The target is a bacterial four-helix bundle protein, or possibly one domain of it. Its binding site runs along the exposed faces of its helices, where nonpolar side chains and small glycines lie among polar and positively charged residues.

Target sequence: MPKNQTAKVIGNQLLRCGTSVGANYRASCRAKSPADFIAKMAIVEEECDESIYWMELIAEAGLMNEKRLTDLKNEANEILSMVVASIKTARSRK

Starting design, an 85-residue minibinder: MKKLEKRALKLAKLLEKNYDFDDEESIETAEKLKEFVKYQFEDDGPDYDELTIKLIIIILEFILISFDFEDLVEEVEEDDDDDDE

The two are predicted to dock like this:
């Protein structure tokens, strides 16, 4: 079990990444130009991957209930994959 | 179903209440997430808004469970509305 301070740092990073995904996805829906759209989508893809990294780091630290944490990570990865695929589809249709 | 915003807000409030935030950074992060969840639905956007909210919920649950608050997460799940209102 990690210290509360270490887990707070990692958790804050995970929250930052997750909210960044949402904010930039929302911004991409309101993009002013194809170039702006592509830039926002690139940020979404990057933050999705970073979110998975932080989840893996927490899981590798041996937190309690590793099975539950692994299940959540896998579910998040599936959702992130759908988000990225949807962005790529929108990008291709331009 | 479509009550994901309410669930995200409940989880964010649980994190804020039970996550001992003595520093400004941790409190600010929790409040930003709460604001984001509330304003995600101001512009009825495409289906992508639902996926983003689901991701945020999973992240919140992950963090709460990591800090031994799993019982609180399960309590929110039992109180969830499955139908729209």
């Amino acid at each position: 079990m990690p210290k509360n301070q270490t887990a707070k740092v990692i958790g804050n990073q995970l929250l930052r990444c997750g909210t960044s995904v949402g904010a930039n996805y929302r911004a991409s829906c309101r993009a002013k130009s194809p170039a702006d759209f592509i830039a926002k989508m690139a940020i979404v893809e990057e933050e999705c991957d970073e979110s998975i990294y932080w989840m893996e780091l927490i899981a590798e630290a041996g937190l309690m209930n590793e099975k539950r944490l692994t299940d959540l990570k896998n579910e998040a990865n599936e959702i992130l994959s759908m988000v990225v695929a949807s962005i790529k589809t929108a990008r291709s249709r331009k | 179903m479509k009550k994901l915003e309410k669930r995200a807000l409940k989880l964010a409030k649980l994190l804020e209440k039970n996550y001992d935030f003595d520093d400004e950074e941790s409190i600010e992060t929790a409040e930003k997430l709460k604001e984001f969840v509330k304003y995600q639905f101001e512009d009825d956007g495409p289906d992508y808004d639902e996926l983003t909210i689901k991701l945020i919920i999973i992240i919140l649950e992950f963090i709460l469970i990591s800090f031994d608050f799993e019982d609180l997460v399960e309590e929110v799940e039992e109180d969830d509305d499955d139908d729209d209102e």

All structures and outcomes described here are computed, and none has been measured. Each variant is compared with the parent sequence, the best design up to that point, and its replacements are carried forward only where stated. Replacements are always in the binder, and target residues are identified as such.

The first variant combines D20F and E70P. Loop residue D20 makes a backbone hydrogen bond to target K8, while E70, in helix 4, grazes target R68. Predicted binding is weaker, and no reliable bound arrangement emerges. Removing acids near basic target residues may contribute, as may putting proline in a helix.

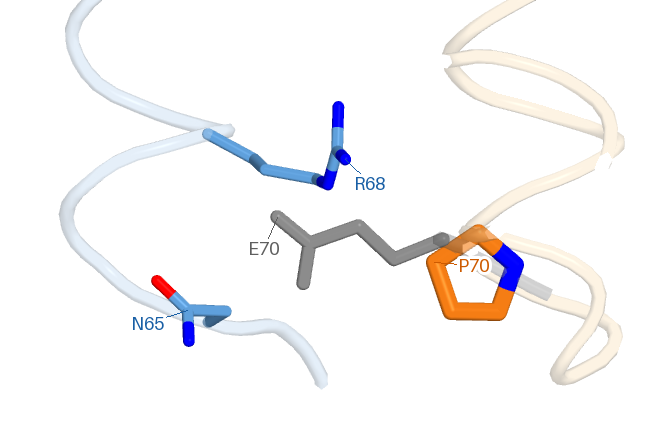
E70P near target N65 and R68, with the old side chain gray, the new one orange and target residues blue. The close-ups each come from a single predicted structure, whose polar contacts are dashed; the description keeps to bonds found in a majority of the models.

D49Y, T52A and S66E alter residues at the margins of contact: D49 near target Y25, T52 near target G22 and Y25, and S66 near target I58, L63 and L69. The calculation disfavors the combination. It cannot place this binder with confidence, so no contacts are available to explain why.

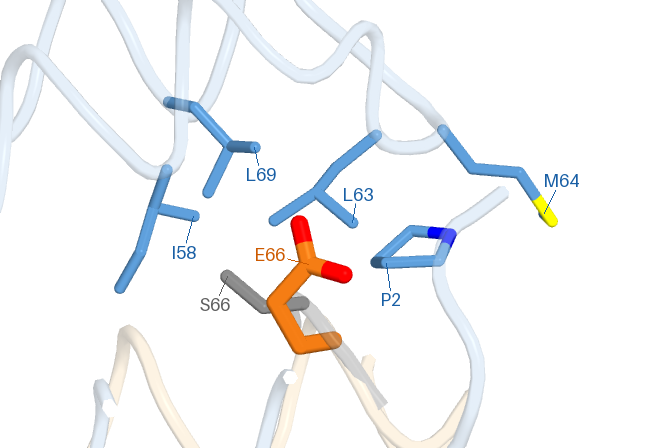
S66E, with the variant overlaid on the earlier design's pose, near target I58, L63, M64 and L69.

T29N changes a helix 2 residue resting on target L15, and I65E a helix 3 residue against target R68 and L69. Predicted binding is essentially unchanged. N29 adds a backbone hydrogen bond to target T19, and E65 forms a salt bridge with target R68 but leaves L69. The polar gains may simply offset lost nonpolar contact.

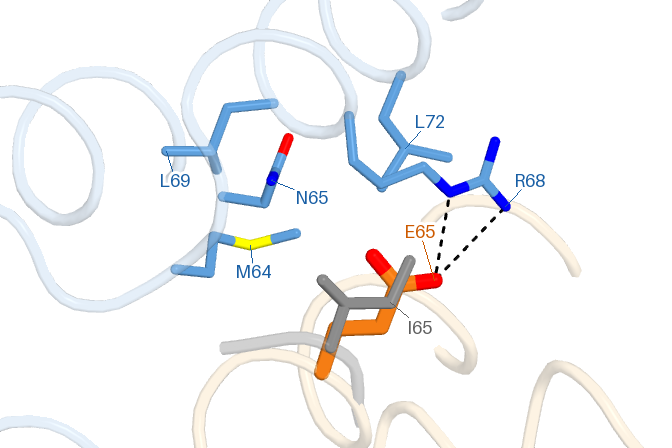
I65E beside target M64, R68 and L69.

E61K and F62V are neighbors in helix 3. E61 hardly reaches target L72, whereas F62 lies against target L14, M55, I58, L69 and L72. The pair is computed to be favorable and enters the parent sequence. K61 now leans on target L72, V62 keeps target M55, L69 and L72, and binder I58 gains target M55. A smaller side chain at 62 may let the helix seat better, though the lysine could also be responsible.

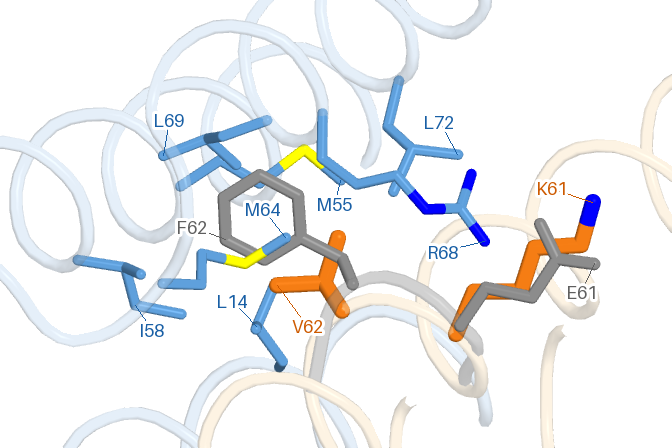
F62V and E61K with target L14, M55, L69 and L72.

The next variant joins L15V, T29N and Y48D. Binder L15, in helix 1, skims target L15, T29 rests on that same leucine, and loop residue Y48 lightly brushes target Y25, R26 and C29. Predicted binding is stronger, and all three replacements are kept. N29 contacts target L15 and T19, with a backbone hydrogen bond to the latter, while D48 makes one to target Y25. Binder Y19 and A30 also close onto target L15. A snugger fit there is plausible, but T29N brought no net gain alongside I65E and cannot take the credit alone.

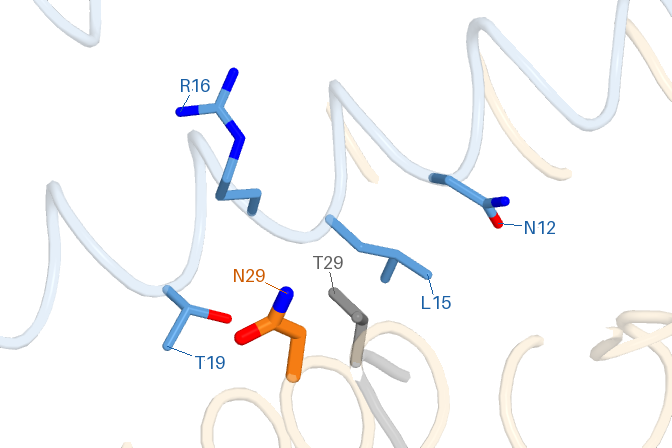
T29N near target L15, R16 and T19.

L33Y and I58Q replace a helix 2 leucine over target G18 and a helix 3 isoleucine against target M55, L72, E75 and A76. This is expected to be a much weaker binder. Q58 hydrogen-bonds to target E75 but abandons the nonpolar partners. Y33 shifts to target L15 and T19, and binder N29 loses its hold on both. Probably the ring crowds its neighbor, while a polar bond poorly repays the lost packing.

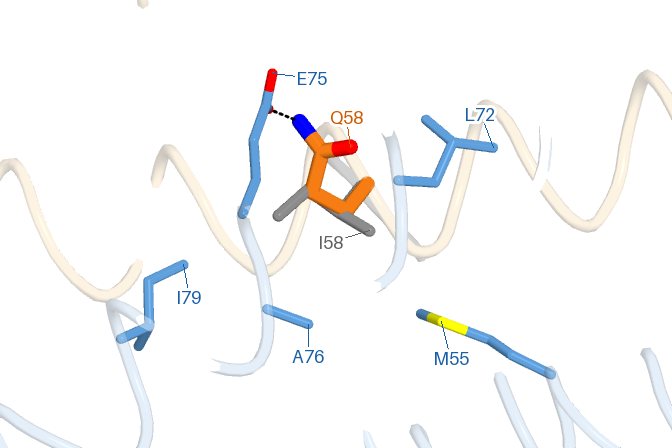
I58Q among target M55, L72, E75 and A76.

L4N affects a helix 1 residue with no lasting target contact, and L51P changes the start of helix 3, which touches target M82. The calculation favors this variant, and it becomes the parent sequence. P51 still touches target M82, and N4 stays off the interface. Binder P46 and E50 settle against target Y25 as D48 and D49 let go, and F21 reaches target L15. Proline often suits a helix's first turn and may reshape the preceding loop, although its effect is not isolated.

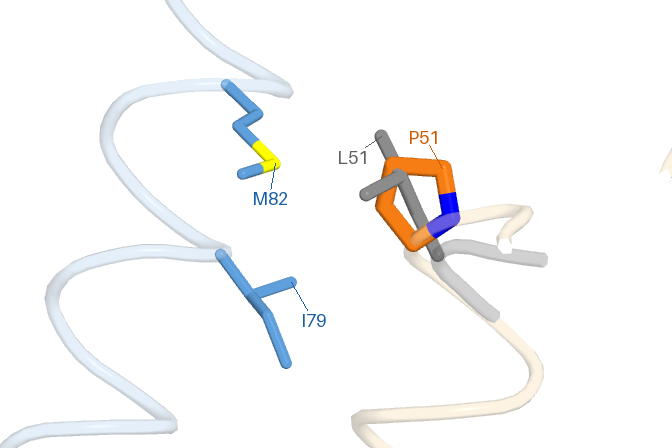
L51P next to target I79 and M82.

D49Y, I65E and F69H follow. Of the old residues, only I65 has steady partners, target M64 and R68. The set is computed to be unfavorable. Y49 reaches target Y25 and M41, and H69 stays clear of the target. E65 pairs with target R68, but binder E70 loses its own bridge to that arginine, and binder K61 ends up near its like charge. Binder E50 also leaves target Y25, so the new contacts seem to displace existing ones.

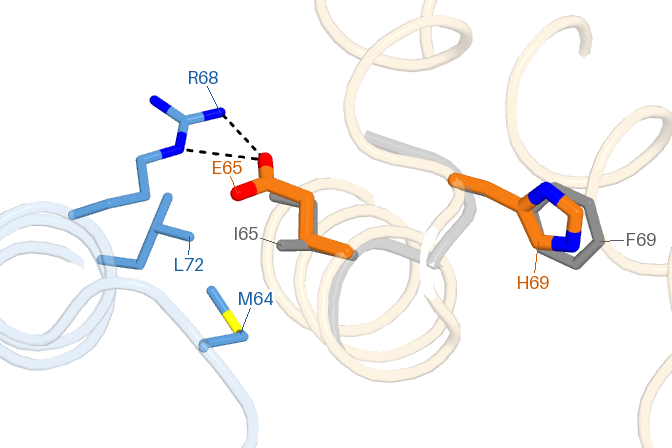
I65E and F69H near target M64, R68 and L72.

In the variant with S26A, T52A and S66E, the original S26 hydrogen-bonds to target N12, T52 lies on target V21 and Y25, and S66 just reaches target A7, I58, L63 and M64. These replacements are predicted to be harmful together. A26 loses the hydrogen bond, A52 loses target V21, and E66 presses on target A7, I58 and L63. Each is a plausible cost, including an acid placed in nonpolar surroundings.

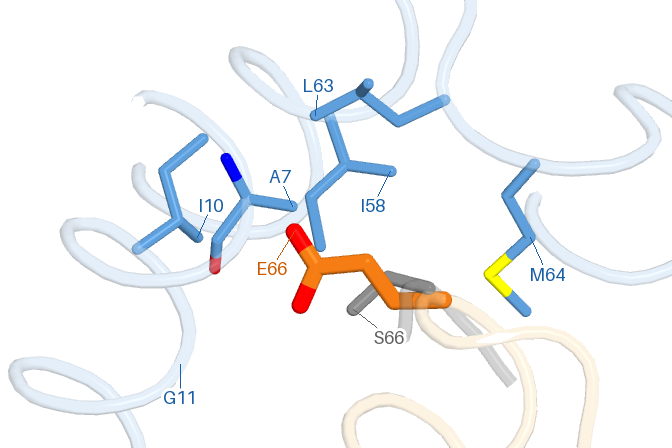
S66E with target A7, I58, L63 and M64.

S26N revisits the serine bonded to target N12, together with V73A in helix 4, where the valine grazes target R68. Predicted binding is far weaker. N26 touches target N12 without the hydrogen bond, A73 has no stable partner, and binder K61 leaves target L72. Serine's short reach may suit this spot, but these modest changes do not fully explain so large a drop.

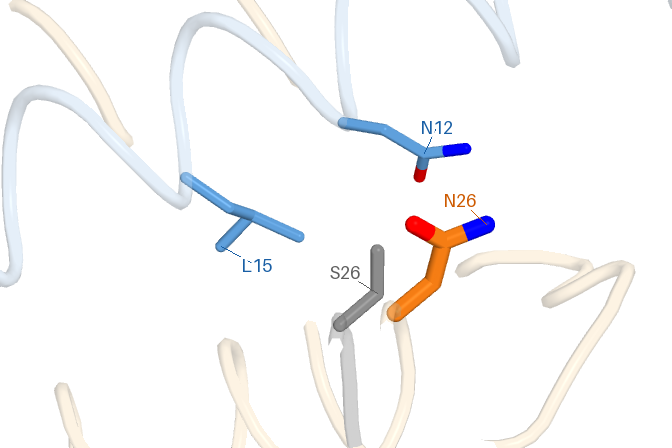
S26N beside target N12 and L15.

D22N is paired with T52A. Loop residue D22 touches target K8 and hydrogen-bonds to target N12, while T52 covers target V21 and Y25. The result is expected to be a weaker binder. N22 retains only a faint contact with target K8, and A52 again loses target V21. Both the negative charge and threonine's extra bulk may be useful.

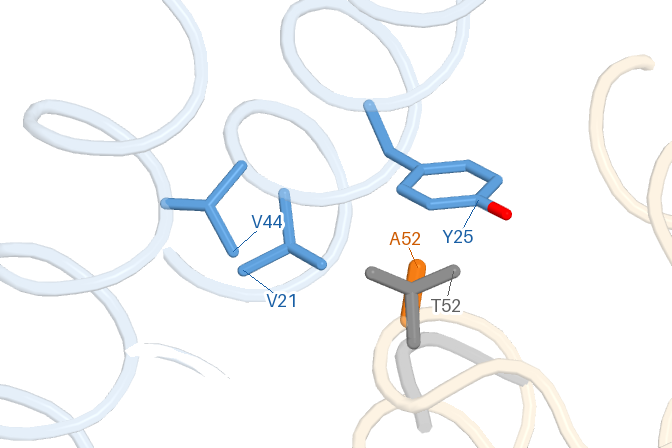
T52A near target V21, Y25 and V44.

D20Y, V62L and F67Y each enlarge a side chain. D20 holds target K8 through a salt bridge and a backbone hydrogen bond, V62 meets target L14, M55 and L72, and F67 lies on target N4, A7 and K8. The calculation strongly disfavors them. Y20 loses contact, although L62 adds target I58 and M64 and Y67 hydrogen-bonds to the backbone of target M1 and K8. Binder I58 loses target M55, and binder D22 trades its bond to target N12 for a bridge to K8. The added contacts apparently cannot make up for a disturbed loop and possible crowding at 62.

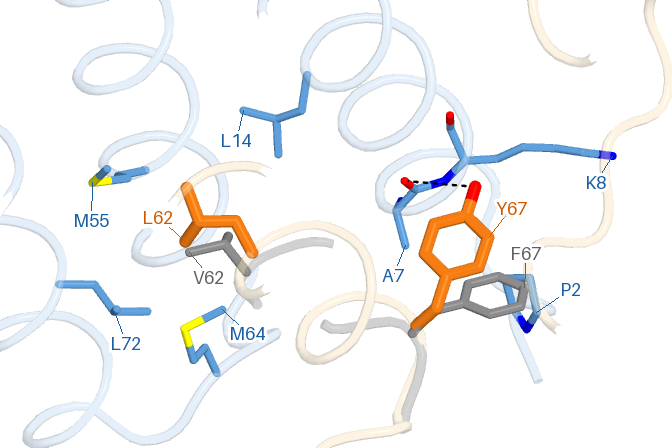
V62L and F67Y with target A7, K8, L14, M55 and L72.

K61R and I63R put arginines into helix 3, where K61 leans on target L72 and I63 on target L14 and L15. Predicted binding is much weaker, with no dependable placement on the target. Burying a charge against two leucines is the likelier problem, though the milder change at 61 is not tested alone.

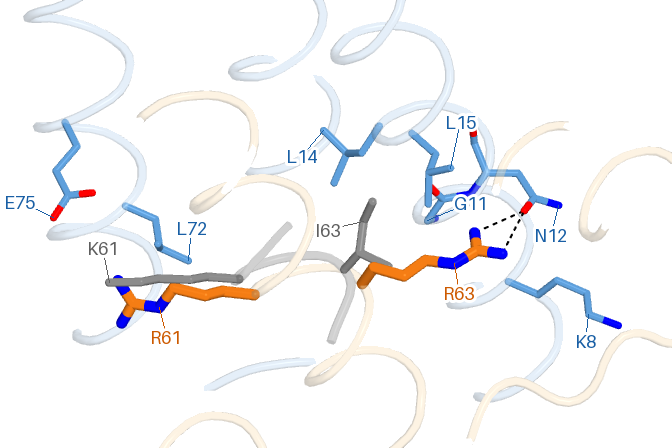
I63R and K61R near target L14, L15, L72 and E75.

S26P, P46A and E70S act on separate parts of the interface: the hydrogen bond to target N12, the loop contact with target Y25 and the salt bridge to target R68, respectively. The trio is computed to be highly unfavorable, and its binding geometry is uncertain. The new side chains cannot supply either polar interaction, and proline may also distort helix 2.

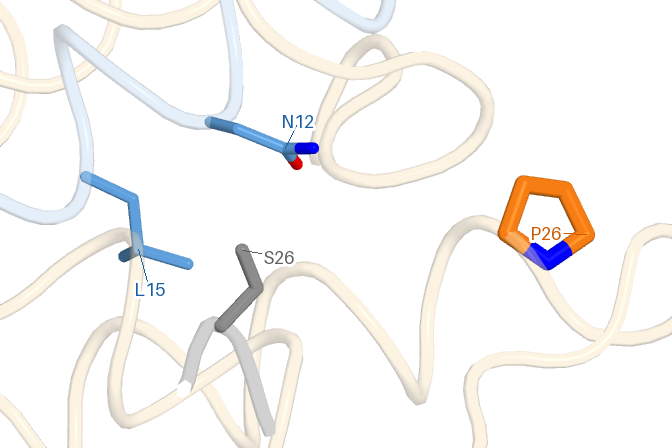
S26P, with the variant overlaid on the earlier design's pose, near target N12 and L15.

L55M accompanies I65E in helix 3. L55 sits against target V21, C48 and I79, and I65 against target M64 and R68. The pair is predicted to be harmless, without a clear gain, so the parent sequence stands. M55 in the binder swaps target V21 for A76, suggesting that a flexible nonpolar chain fits. E65 once more takes over the bridge to target R68 from binder E70, which may explain why it adds little.

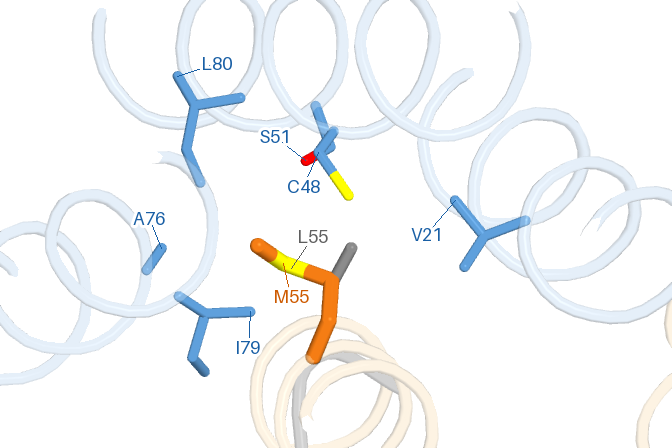
L55M among target V21, C48, A76 and I79.

E25K, F36W and Q40A all lie in helix 2. E25 brushes target R16, F36 covers target G22 and Y25, and Q40 touches target R26. The calculation disfavors this variant. W36 hydrogen-bonds to the backbone of target G22 but leaves Y25, while K25 and A40 make no lasting contact. Binder Y39 picks up target R26. Lost aromatic packing and a positive charge facing a basic surface are both possible causes.

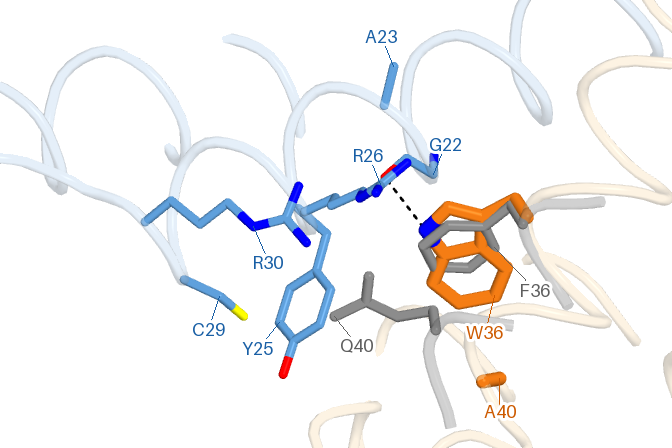
F36W and Q40A near target G22, Y25 and R26.

D23T, L55W and V62K change a loop residue at the edge of target N12, the leucine against target V21, C48 and I79, and the valine against target L14, M55 and L72. A far weaker binder is expected, and the model finds no convincing complex. Tryptophan is probably too bulky at 55, and lysine would bring a charge into the nonpolar patch at 62.

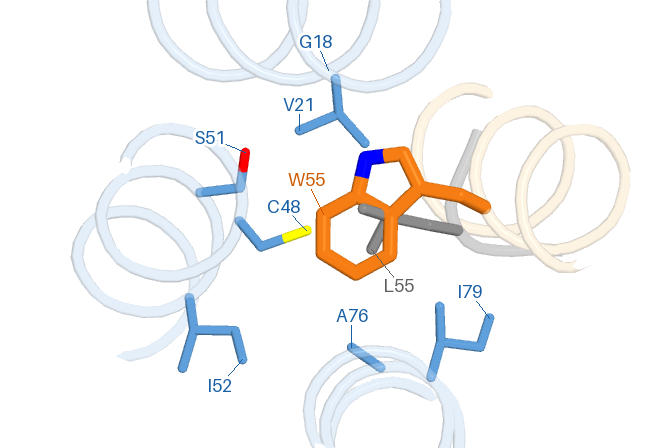
L55W with target V21, C48, A76 and I79.

I63V shortens the residue on target L14 and L15, while S66E changes the serine bordering target A7, I58, L63 and M64. Predicted binding is weaker. V63 keeps both leucines, and E66 again presses on target A7, I58 and L63. Binder D20 yields its salt bridge with target K8 to D22, which loses its bond to target N12. Every variant containing S66E scores below its parent, which casts suspicion on the acid, although it is never changed alone.

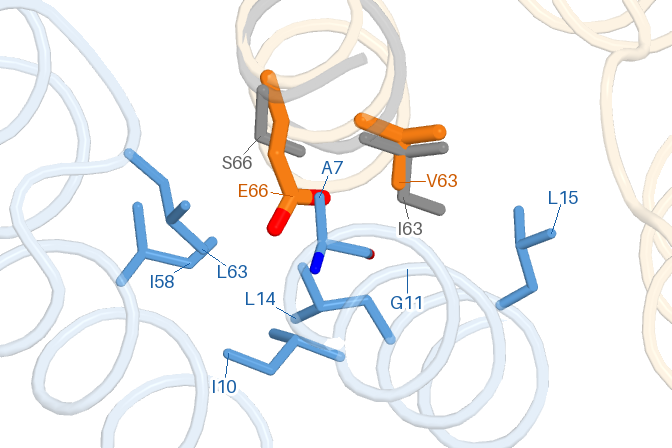
S66E and I63V near target A7, L14, L15, I58 and L63.

The best design overall carries L4N, L15V, T29N, Y48D, L51P, E61K and F62V. Its predicted binding is far stronger than that of the starting design, and its interface is modelled with confidence.

Final sequence: MKKNEKRALKLAKLVEKNYDFDDEESIENAEKLKEFVKYQFEDDGPDDDEPTIKLIIIILKVILISFDFEDLVEEVEEDDDDDDE

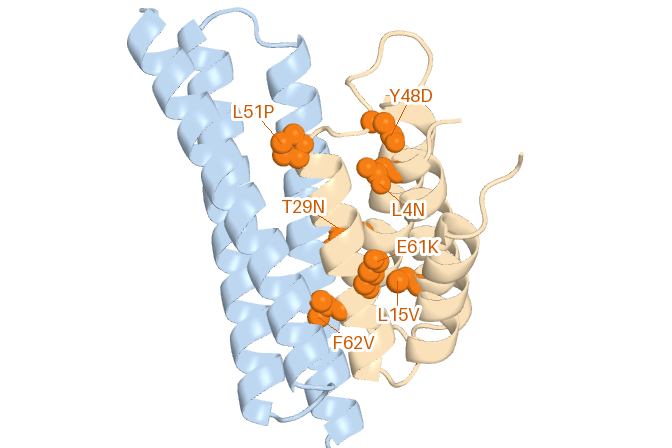
The whole final complex, with the target pale blue, the binder pale orange and side chains that differ from the start as orange spheres.

The predictions favor a binder whose helix 3 presents medium-sized nonpolar side chains to target L14, L15, V21, M55, L72 and I79, though individual preferences are inferred from combined replacements. They point to leucine or methionine at binder position 55, isoleucine at 58 and 63, and a compact valine at 62. Nearby, the favored design has proline at 51, threonine at 52, lysine at 61 and a small, uncharged serine at 66. In helix 2, L33 and F36 lie over the target's glycines, and N29 meets target L15 and T19.

Around this core, the predictions favor keeping binder D20 and D22 by target K8 and N12, S26 bonded to target N12, and E70 and E77 paired with target R68. Another acid at 65 offers no evident benefit. The changes to avoid are polar or charged side chains at 58, 62, 63 and 66, large rings at 33 and 55, and loss of the short polar contacts to target K8 and N12, even when a variant gains contacts elsewhere.